A tyrosine on one helix of the target, ringed by heavy-chain side chains, marks the site where an antibody Fv is modelled against endoribonuclease YbeY from an Omnitrophica bacterium. However plausible they seem, all structures and binding effects here are predictions, not measurements.

Target (possibly one domain of the protein): MPELNIRKRKTARPNPKATRKTRVAVENLQKKVSLKLPRVAAIARAVLEYEGAREATLTIAFVSSPKIRSLNRRYLRRDYVTDVLAFDLRDRHRPGEVNGDIAICVDMALRNAKAYQTSLDRELVLYVAHGILHLLGFDDHAPADIRAMREKEREILEYLGTKINVVASGKCSVFRKPLTTDI

Starting Fv: VH: EVQLVESGGGLVQPGGSLRLSCAASGFTFSDHFIHWVRQAPGKGLEWVASIYPGTGRTSYADSVKGRFTISADTSKNTAYLQMNSLRAEDTAVYYCARSPEYIPGQPGLPDYFDYWGQGTLVTVSS VL: DIQMTQSPSSLSASVGDRVTITCRASQSIDDFLAWYQQKPGKAPKLLIYSATFLQSGVPSRFSGSRSGTDFTLTISSLQPEDFATYYCQQGEFYEILFTFGQGTKVEIK

In silico complex, binder last:
């Protein structure tokens, strides 16, 4: 959905390759928050293009705390709730190729937006960016790698600018400030 | 190299006021929650107040709401606890502590206190 | 409010003993529990975060575990420097609220 003005607000990006194939599917599998799924897909495409992905097949699922704990336990053998998980589905590693699934915990996004007085939109978009970076080969377990990923995440949020409204009005159980920050 | 240094403790009469300071160094002050935790003589730990300097988010224990105010000055890397209407039961060592930075994808939540200061004693007595 | 109940309130043990301290939450807190050590006249020191993760620089004889709302700190082989009071602590979702257990004093014979 190209009504997002994200791609052209910062024109310093190199052109992507003309033959790129990018497929992004987004599912909302929790009921606490309604989401603008086409907007999420547009943001994910913008992040993939900004980072120079040559070919991408990406699924993003928004889930509850019990679900993300179950995924974390089953696939990563860790029994705790987390905010974002990324699952690399590539048969072969090729630079610039993404094939994977991202699971985003809406309950954790709500907690962190409340705790830090940020917006739910910002937290959800941050998790989209984090998941994509992980699928592009960024690592986040050594301190230097954590800092590099954090710097890249801040760069991406600046690139996306103020048009990051992914939360639909209505069924949100938490009042949100109007989006007035450029995160 | 992370340091939190409390100051401003002392003797004060009931009903009086006192301001504690927590000078922070060795980390990005605005990216961490800063907390006050107190310990009455011979007693356990009690959380008092928290602030996230990056956005100004605050939270207070019920026992101090309306009497204490936490604040932060990011230009000085310092948090403050303004204590008003002091009572004998506020007598304690007051510790400044921080939570780790919130980082997406890391295990656990940053809802624990990874570094503590040495504490400053507040005595409320007539 | 969530209450954290520690047991025992105190214990005495010999160097080399395995020591177990328990903290029970009054309701589910997932893994959001930390353990601290405090020596007399000193500030608390973080040992374990998120129920089971060892803080950097903490000796490996310390470990944490969870079973439902029961959390356990274990010292596998007690050392003389482990004489201290131990506290558990939780934080709540959404509200930035924190609760400590009442503490467990460990005395070395």
């Amino acid at each position: 959905m190209p009504e997002l003005n994200i791609r052209k607000r910062k024109t310093a990006r190199p052109n992507p390759k003309a033959t790129r194939k990018t497929r992004v599917a987004v599912e909302n599998l929790q009921k606490k928050v309604s989401l603008k799924l086409p907007r999420v897909a547009a943001i994910a495409r913008a992040v993939l293009e900004y980072e120079g992905a040559r070919e991408a097949t990406l699924t993003i699922a928004f889930v509850s705390s019990p679900k993300i704990r179950s995924l974390n336990r089953r696939y990563l053998r860790r029994d705790y709730v987390t905010d974002v998980l990324a699952f690399d589905l590539r048969d072969r590693h090729r630079p610039g190729e993404v094939n994977g699934d991202i699971a985003i915990c809406v309950d954790m996004a709500l907690r962190n937006a409340k705790a830090y007085q940020t917006s739910l939109d910002r937290e959800l978009v941050l998790y989209v960016a984090h998941g994509i970076l992980h699928l592009l080969g960024f690592d986040d377990h050594a301190p230097a790698d954590i800092r590099a990923m954090r710097e890249k995440e801040r760069e991406i949020l600046e690139y996306l600018g103020t048009k990051i409204n992914v939360v639909a009005s209505g069924k949100c159980s938490v009042f949100r400030k109007p989006l007035t920050t450029d995160i | 190299e992370v340091q939190l240094v409390e100051s401003g403790g002392g003797l004060v009469q009931p009903g009086g006021s006192l301001r504690l300071s927590c000078a922070a160094s060795g980390f990005t002050f605005s990216d961490h929650f800063i907390h006050w935790v107190r310990q009455a003589p011979g007693k356990g730990l009690e959380w008092v107040a928290s602030i996230y300097p990056g956005t100004g988010r605050t939270s207070y224990a019920d026992s101090v709401k309306g009497r204490f105010t936490i604040s932060a000055d990011t230009s000085k890397n310092t948090a403050y606890l303004q204590m008003n209407s002091l009572r004998a039961e506020d007598t304690a060592v007051y510790y400044c502590a921080r939570s780790p930075e919130y980082i997406p994808g890391q295990p656990g939540l940053p809802d624990y206190f990874d570094y503590w200061g040495q504490g400053t004693l507040v005595t409320v007595s007539s | 409010d969530i209450q954290m109940t520690q047991s025992p309130s105190s214990l005495s043990a010999s160097v080399g003993d395995r020591v177990t301290i328990t903290c029970r939450a009054s309701q589910s807190i997932d893994d959001f529990l930390a353990w601290y050590q405090q020596k007399p006249g000193k500030a608390p020191k973080l040992l374990i975060y998120s129920a089971t993760f060892l803080q950097s620089g903490v000796p490996s004889r310390f470990s944490g575990s969870r079973s439902g709302t029961d959390f356990t700190l274990t010292i596998s082989s007690l050392q003389p420097e482990d004489f201290a009071t131990y506290y558990c602590q939780q934080g709540e979702f959404y509200e930035i609220l924190f609760t400590f257990g009442q503490g467990t004093k460990v005395e070395i014979k």

Numbering is sequential along each chain. Residues marked HC or LC belong to the heavy or light chain, and unmarked residues to the target. The parent is the best design at each point, initially the starting Fv.

Mutant 1 combines G to A at HC position 56 with E to Y at LC position 95, where the old residues graze Q117 and K114, respectively. Computed binding goes down sharply. No reliable pose emerges. Either crowding at the glycine or loss of an acid near K114 could be responsible.

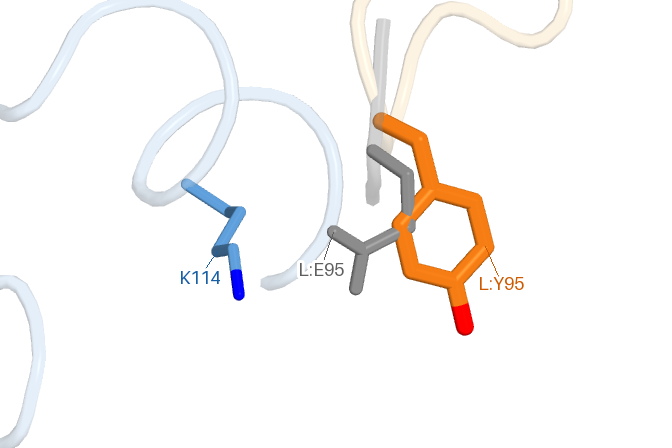
E to Y at LC position 95 beside K114, with the old side chain gray, the new one orange and target residues blue. Each close-up shows one of several predicted models, with close polar atoms joined by dashes; a bond that most other predictions lack is treated as absent in the text.

Mutant 2 carries D to H at HC position 111 and E to G at LC position 92. Neither acid touches the target steadily. Predicted binding is stronger, and this becomes the parent. The new residues also lack steady contacts, but HC P110 now packs on Y116 and the LC F93 backbone hydrogen-bonds to R111. Some contacts lapse, including LC Y94 on R111. The benefit may come indirectly, through loop shape.

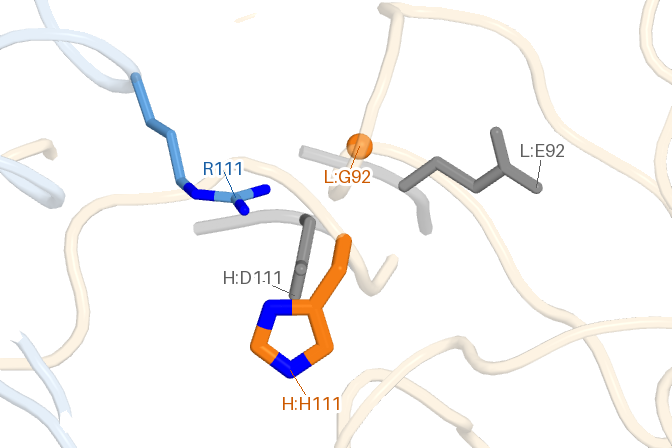
E to G at LC position 92 and D to H at HC position 111, with target R111.

Mutant 3 changes P to R at HC position 110, where the proline rests on Y116. It is far less likely to bind, by the model. No dependable pose is found, so this parent may need the proline's packing or rigidity.

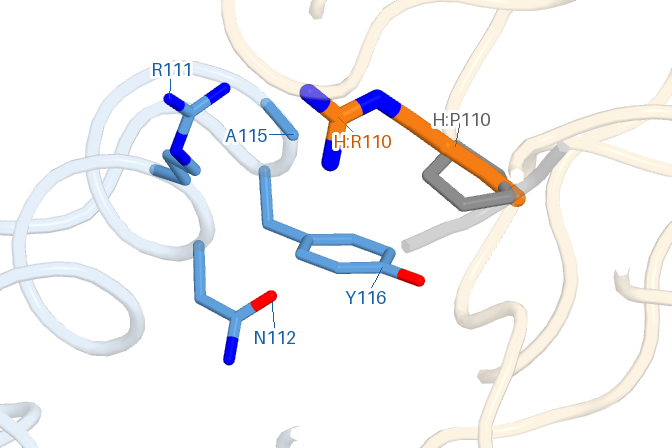
P to R at HC position 110, overlaid on the parent's pose, with R111, N112, A115 and Y116.

Mutant 4 pairs R to G at HC position 57 with F to Y at LC position 53. The arginine hydrogen-bonds to the A115 backbone and packs on Q117, while the phenylalanine lies against Y80. The pair badly underperforms in silico. The glycine only brushes Q117, and the tyrosine scarcely meets Y80. Either loss of packing could explain the decline.

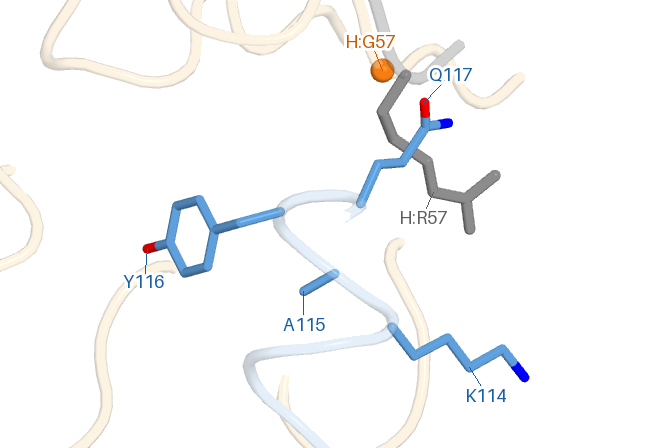
R to G at HC position 57, with K114, A115, Y116 and Q117.

In mutant 5, D to Y at LC position 30 replaces a salt-bridge partner of R69. The result is a poorer predicted binder. The tyrosine skims S65 and V81, while the bridges from LC D31 to R69 and HC D31 to R154 also disappear. Negative charge probably matters here because R69 lies close to the like-charged LC R66.

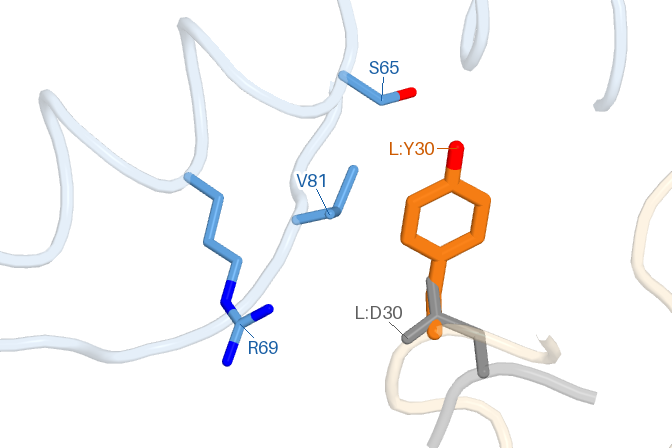
D to Y at LC position 30, with S65, R69 and V81.

Mutant 6 makes the substitution G to E at HC position 105, whose backbone hydrogen-bonds to T82 and D83. Predicted binding is much weaker. The model settles on no clear pose, plausibly because glutamate crowds the loop and brings negative charge toward D83.

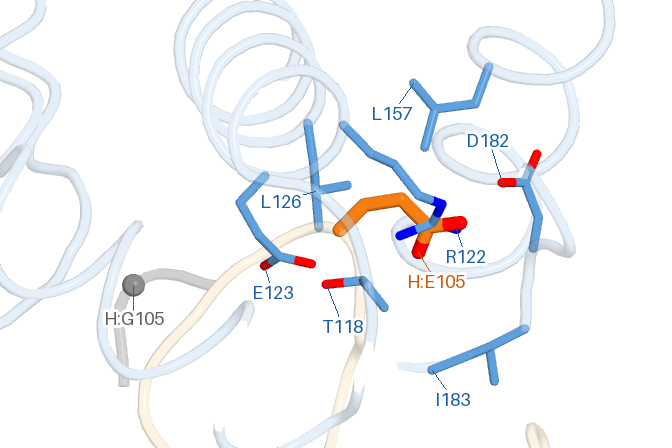
G to E at HC position 105, overlaid on the parent's pose, with R122, E123 and L126.

Mutant 7 has P to I at HC position 104 and I to V at LC position 96. The proline nestles against L126, Y127, H130 and R150, with a backbone hydrogen bond to H130, and the isoleucine touches A115. Computed binding goes down steeply. HC I104 keeps the other packing but loses R150 and the hydrogen bond, while LC V96 still reaches A115. Proline's shape may suit this pocket, although neither substitution is tested alone.

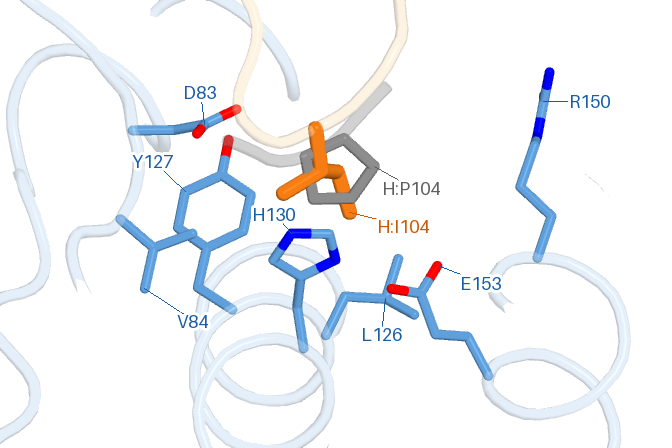
P to I at HC position 104, with L126, Y127, H130 and R150.

Mutant 8 joins R to K at HC position 57 with F to E at LC position 32. The arginine contacts the A115 backbone and Q117, whereas the phenylalanine has no steady partner. It outperforms the parent in silico and replaces it. The lysine keeps the Q117 packing, LC E32 bridges to R111, and HC G108 gains a main-chain hydrogen bond with V81. HC P110 loosens from Y116. The new polar contacts may help, but credit cannot be divided between the substitutions.

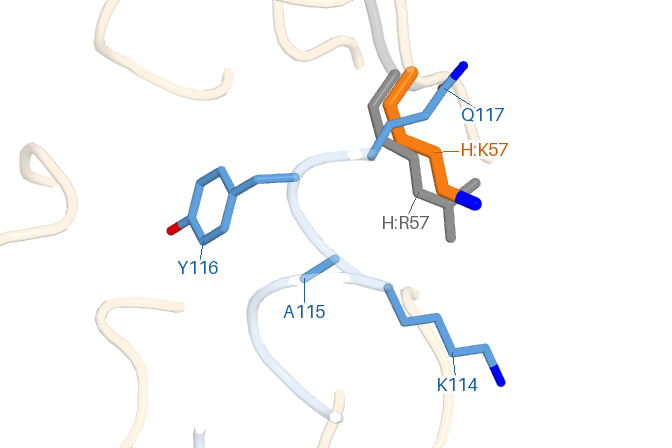
R to K at HC position 57, with K114, A115, Y116 and Q117.

Mutant 9 repeats P to R at HC position 110, where the proline now only grazes Y116. This time computed binding goes up, and the substitution is kept. The arginine has no steady contact, but HC H111 packs on Y116, and the bridge from LC E32 to R111 is lost. The contrast with mutant 3 suggests that the intervening substitutions make the proline dispensable.

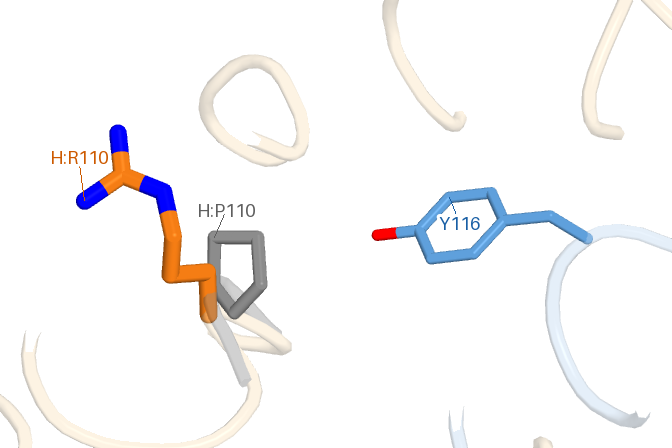
P to R at HC position 110, with Y116.

Mutant 10 combines T to R at HC position 55 with Y to L at HC position 102. The threonine hydrogen-bonds to the Y116 backbone and touches Q117. The tyrosine hydrogen-bonds to N112, E123 and Y127 and packs among them, Y116 and L126. This is a far poorer predicted binder. The pose shifts, leucine cannot supply the tyrosine's side-chain hydrogen bonds, and HC R55 approaches the like-charged R122. Both changes may contribute.

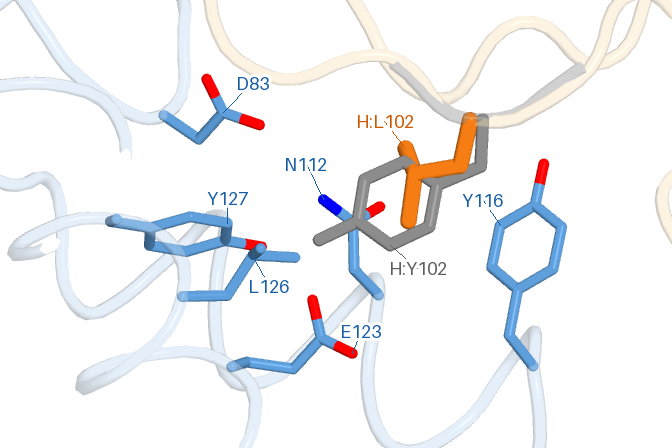
Y to L at HC position 102, with N112, Y116, E123, L126 and Y127.

Mutant 11 carries D to N at LC position 30 and F to V at LC position 93. The aspartate bridges to R69, and the phenylalanine packs on R111 and bonds to it through the backbone. By the model, the mutant is much less likely to bind. No convincing pose results. Lost charge would fit mutant 5, though removing the aromatic ring may also matter.

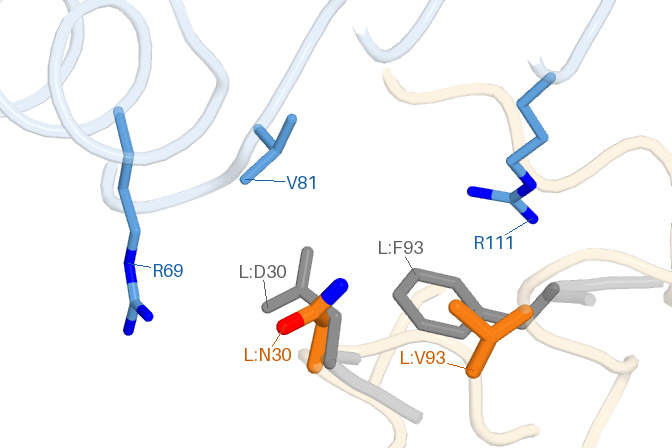
F to V at LC position 93 and D to N at LC position 30, with R69, V81 and R111.

Mutant 12 brings together F to Y at LC position 53, which packs on Y80, and E to Y at LC position 95, which now bridges to K114. Predicted binding is markedly weaker. Both tyrosines pack on those same partners, but the salt bridge is gone, a plausible cause. Each substitution also appears in an earlier unfavorable pair, so neither is isolated.

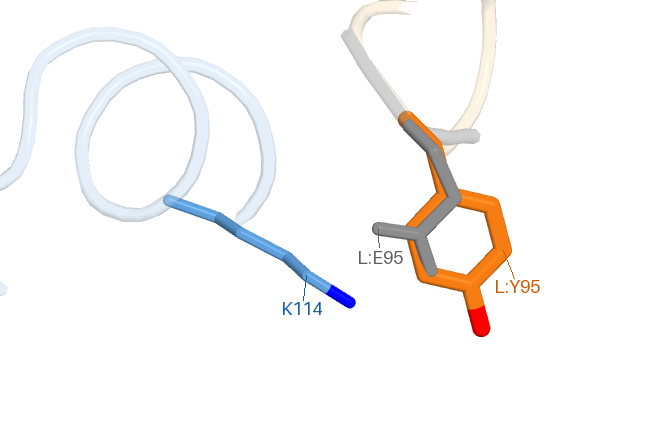
E to Y at LC position 95, with K114.

Mutant 13 changes G to D at HC position 108, the main-chain partner of V81. It underperforms in silico. The aspartate only skims N112 and Y116. Although HC R110 gains contacts with N112 and A115, HC Y102 loses packing on L126 and Y127, and HC L109 leaves M108. A side chain here probably distorts the loop.

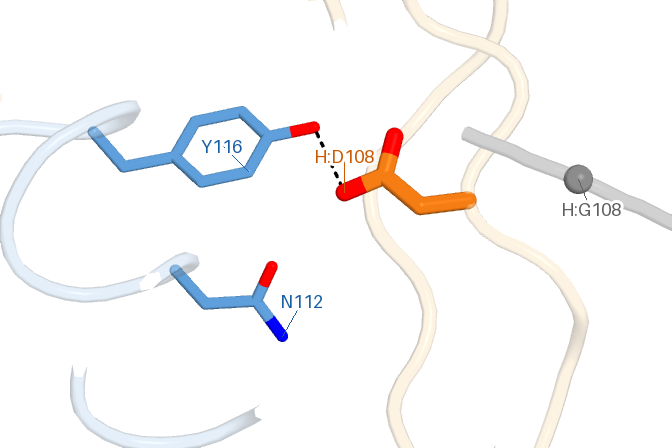
G to D at HC position 108, the parent overlaid on the mutant's pose, with N112 and Y116.

Mutant 14 has Y to F at HC position 102 and L to F at HC position 109. The tyrosine holds its network with N112, E123 and Y127, and the leucine packs on M108 and R111. Computed binding goes down a long way. The Fv adopts a different pose, with both phenylalanines against L29. The missing hydroxyl or the added bulk may disfavor the original site.

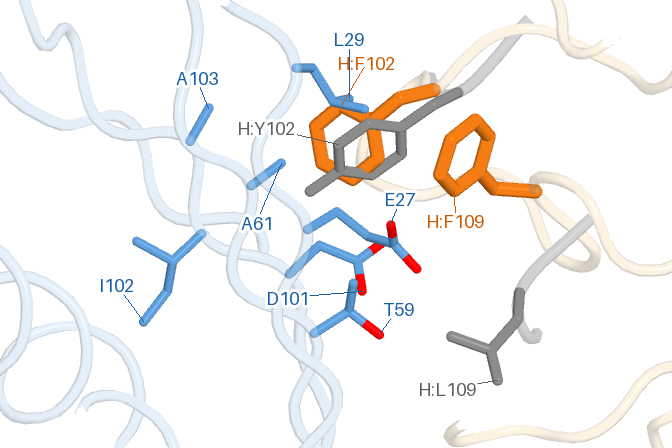
Y to F at HC position 102 and L to F at HC position 109, the parent overlaid on the mutant's pose, with E27, L29 and A61.

Mutant 15 makes the substitution E to D at HC position 101, which bridges to R150 and R154. Predicted binding is far weaker. No reliable pose remains. Since the charge is unchanged, the shorter side chain may simply fail to reach the arginines.

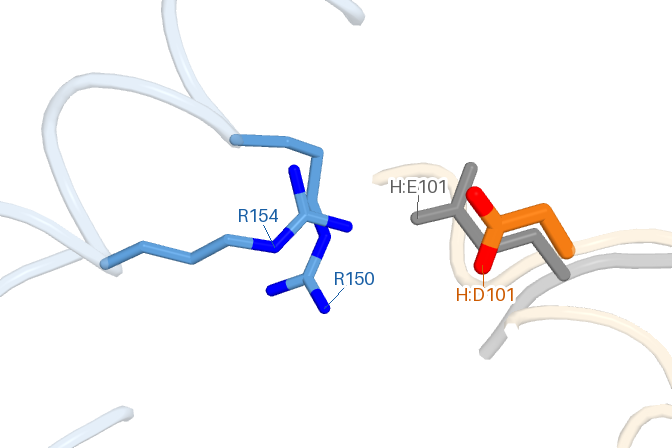
E to D at HC position 101, overlaid on the parent's pose, with R150 and R154.

The best design is mutant 9, a far better predicted binder than the starting Fv, with a confidently modelled interface. It carries HC K57, HC R110, HC H111, LC E32 and LC G92.

Final Fv: VH: EVQLVESGGGLVQPGGSLRLSCAASGFTFSDHFIHWVRQAPGKGLEWVASIYPGTGKTSYADSVKGRFTISADTSKNTAYLQMNSLRAEDTAVYYCARSPEYIPGQPGLRHYFDYWGQGTLVTVSS VL: DIQMTQSPSSLSASVGDRVTITCRASQSIDDELAWYQQKPGKAPKLLIYSATFLQSGVPSRFSGSRSGTDFTLTISSLQPEDFATYYCQQGGFYEILFTFGQGTKVEIK

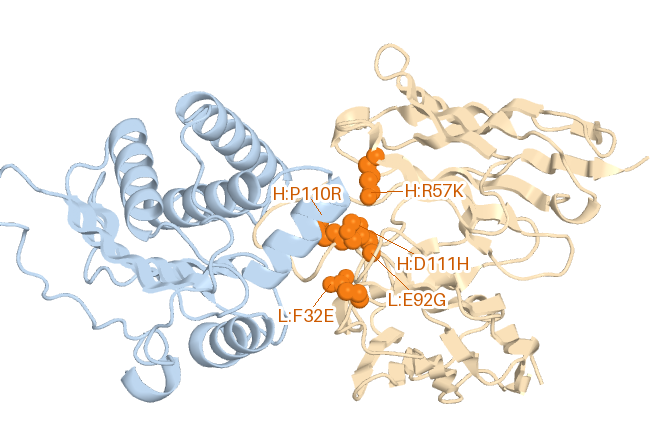
The final complex, with the target pale blue, the binder pale orange and side chains that differ from the start as orange spheres.

The predictions favor an interface carried by the third heavy-chain loop. HC Y102 supplies a ring and hydroxyl among N112, E123 and Y127, HC P104 fits against L126 and H130, and glycines at HC positions 105 and 108 let the backbone meet V81 to D83. Around this core, the target's basic residues are best met by acids: full-length HC E101 for R150 and R154, LC D30 and LC D31 for R69, and LC E95 for K114. Y116 is covered by HC F33, HC Y52 and HC H111, Y80 by LC F53, R111 by HC L109 and LC F93, and Q117 by the long side chain of HC K57. Several of these preferences rest on paired substitutions or on contacts alone. The model disfavors acidic side chains at the two loop glycines, shortening HC E101 and losing the charge facing R69, while the value of arginine at HC position 110 depends on the rest of the sequence.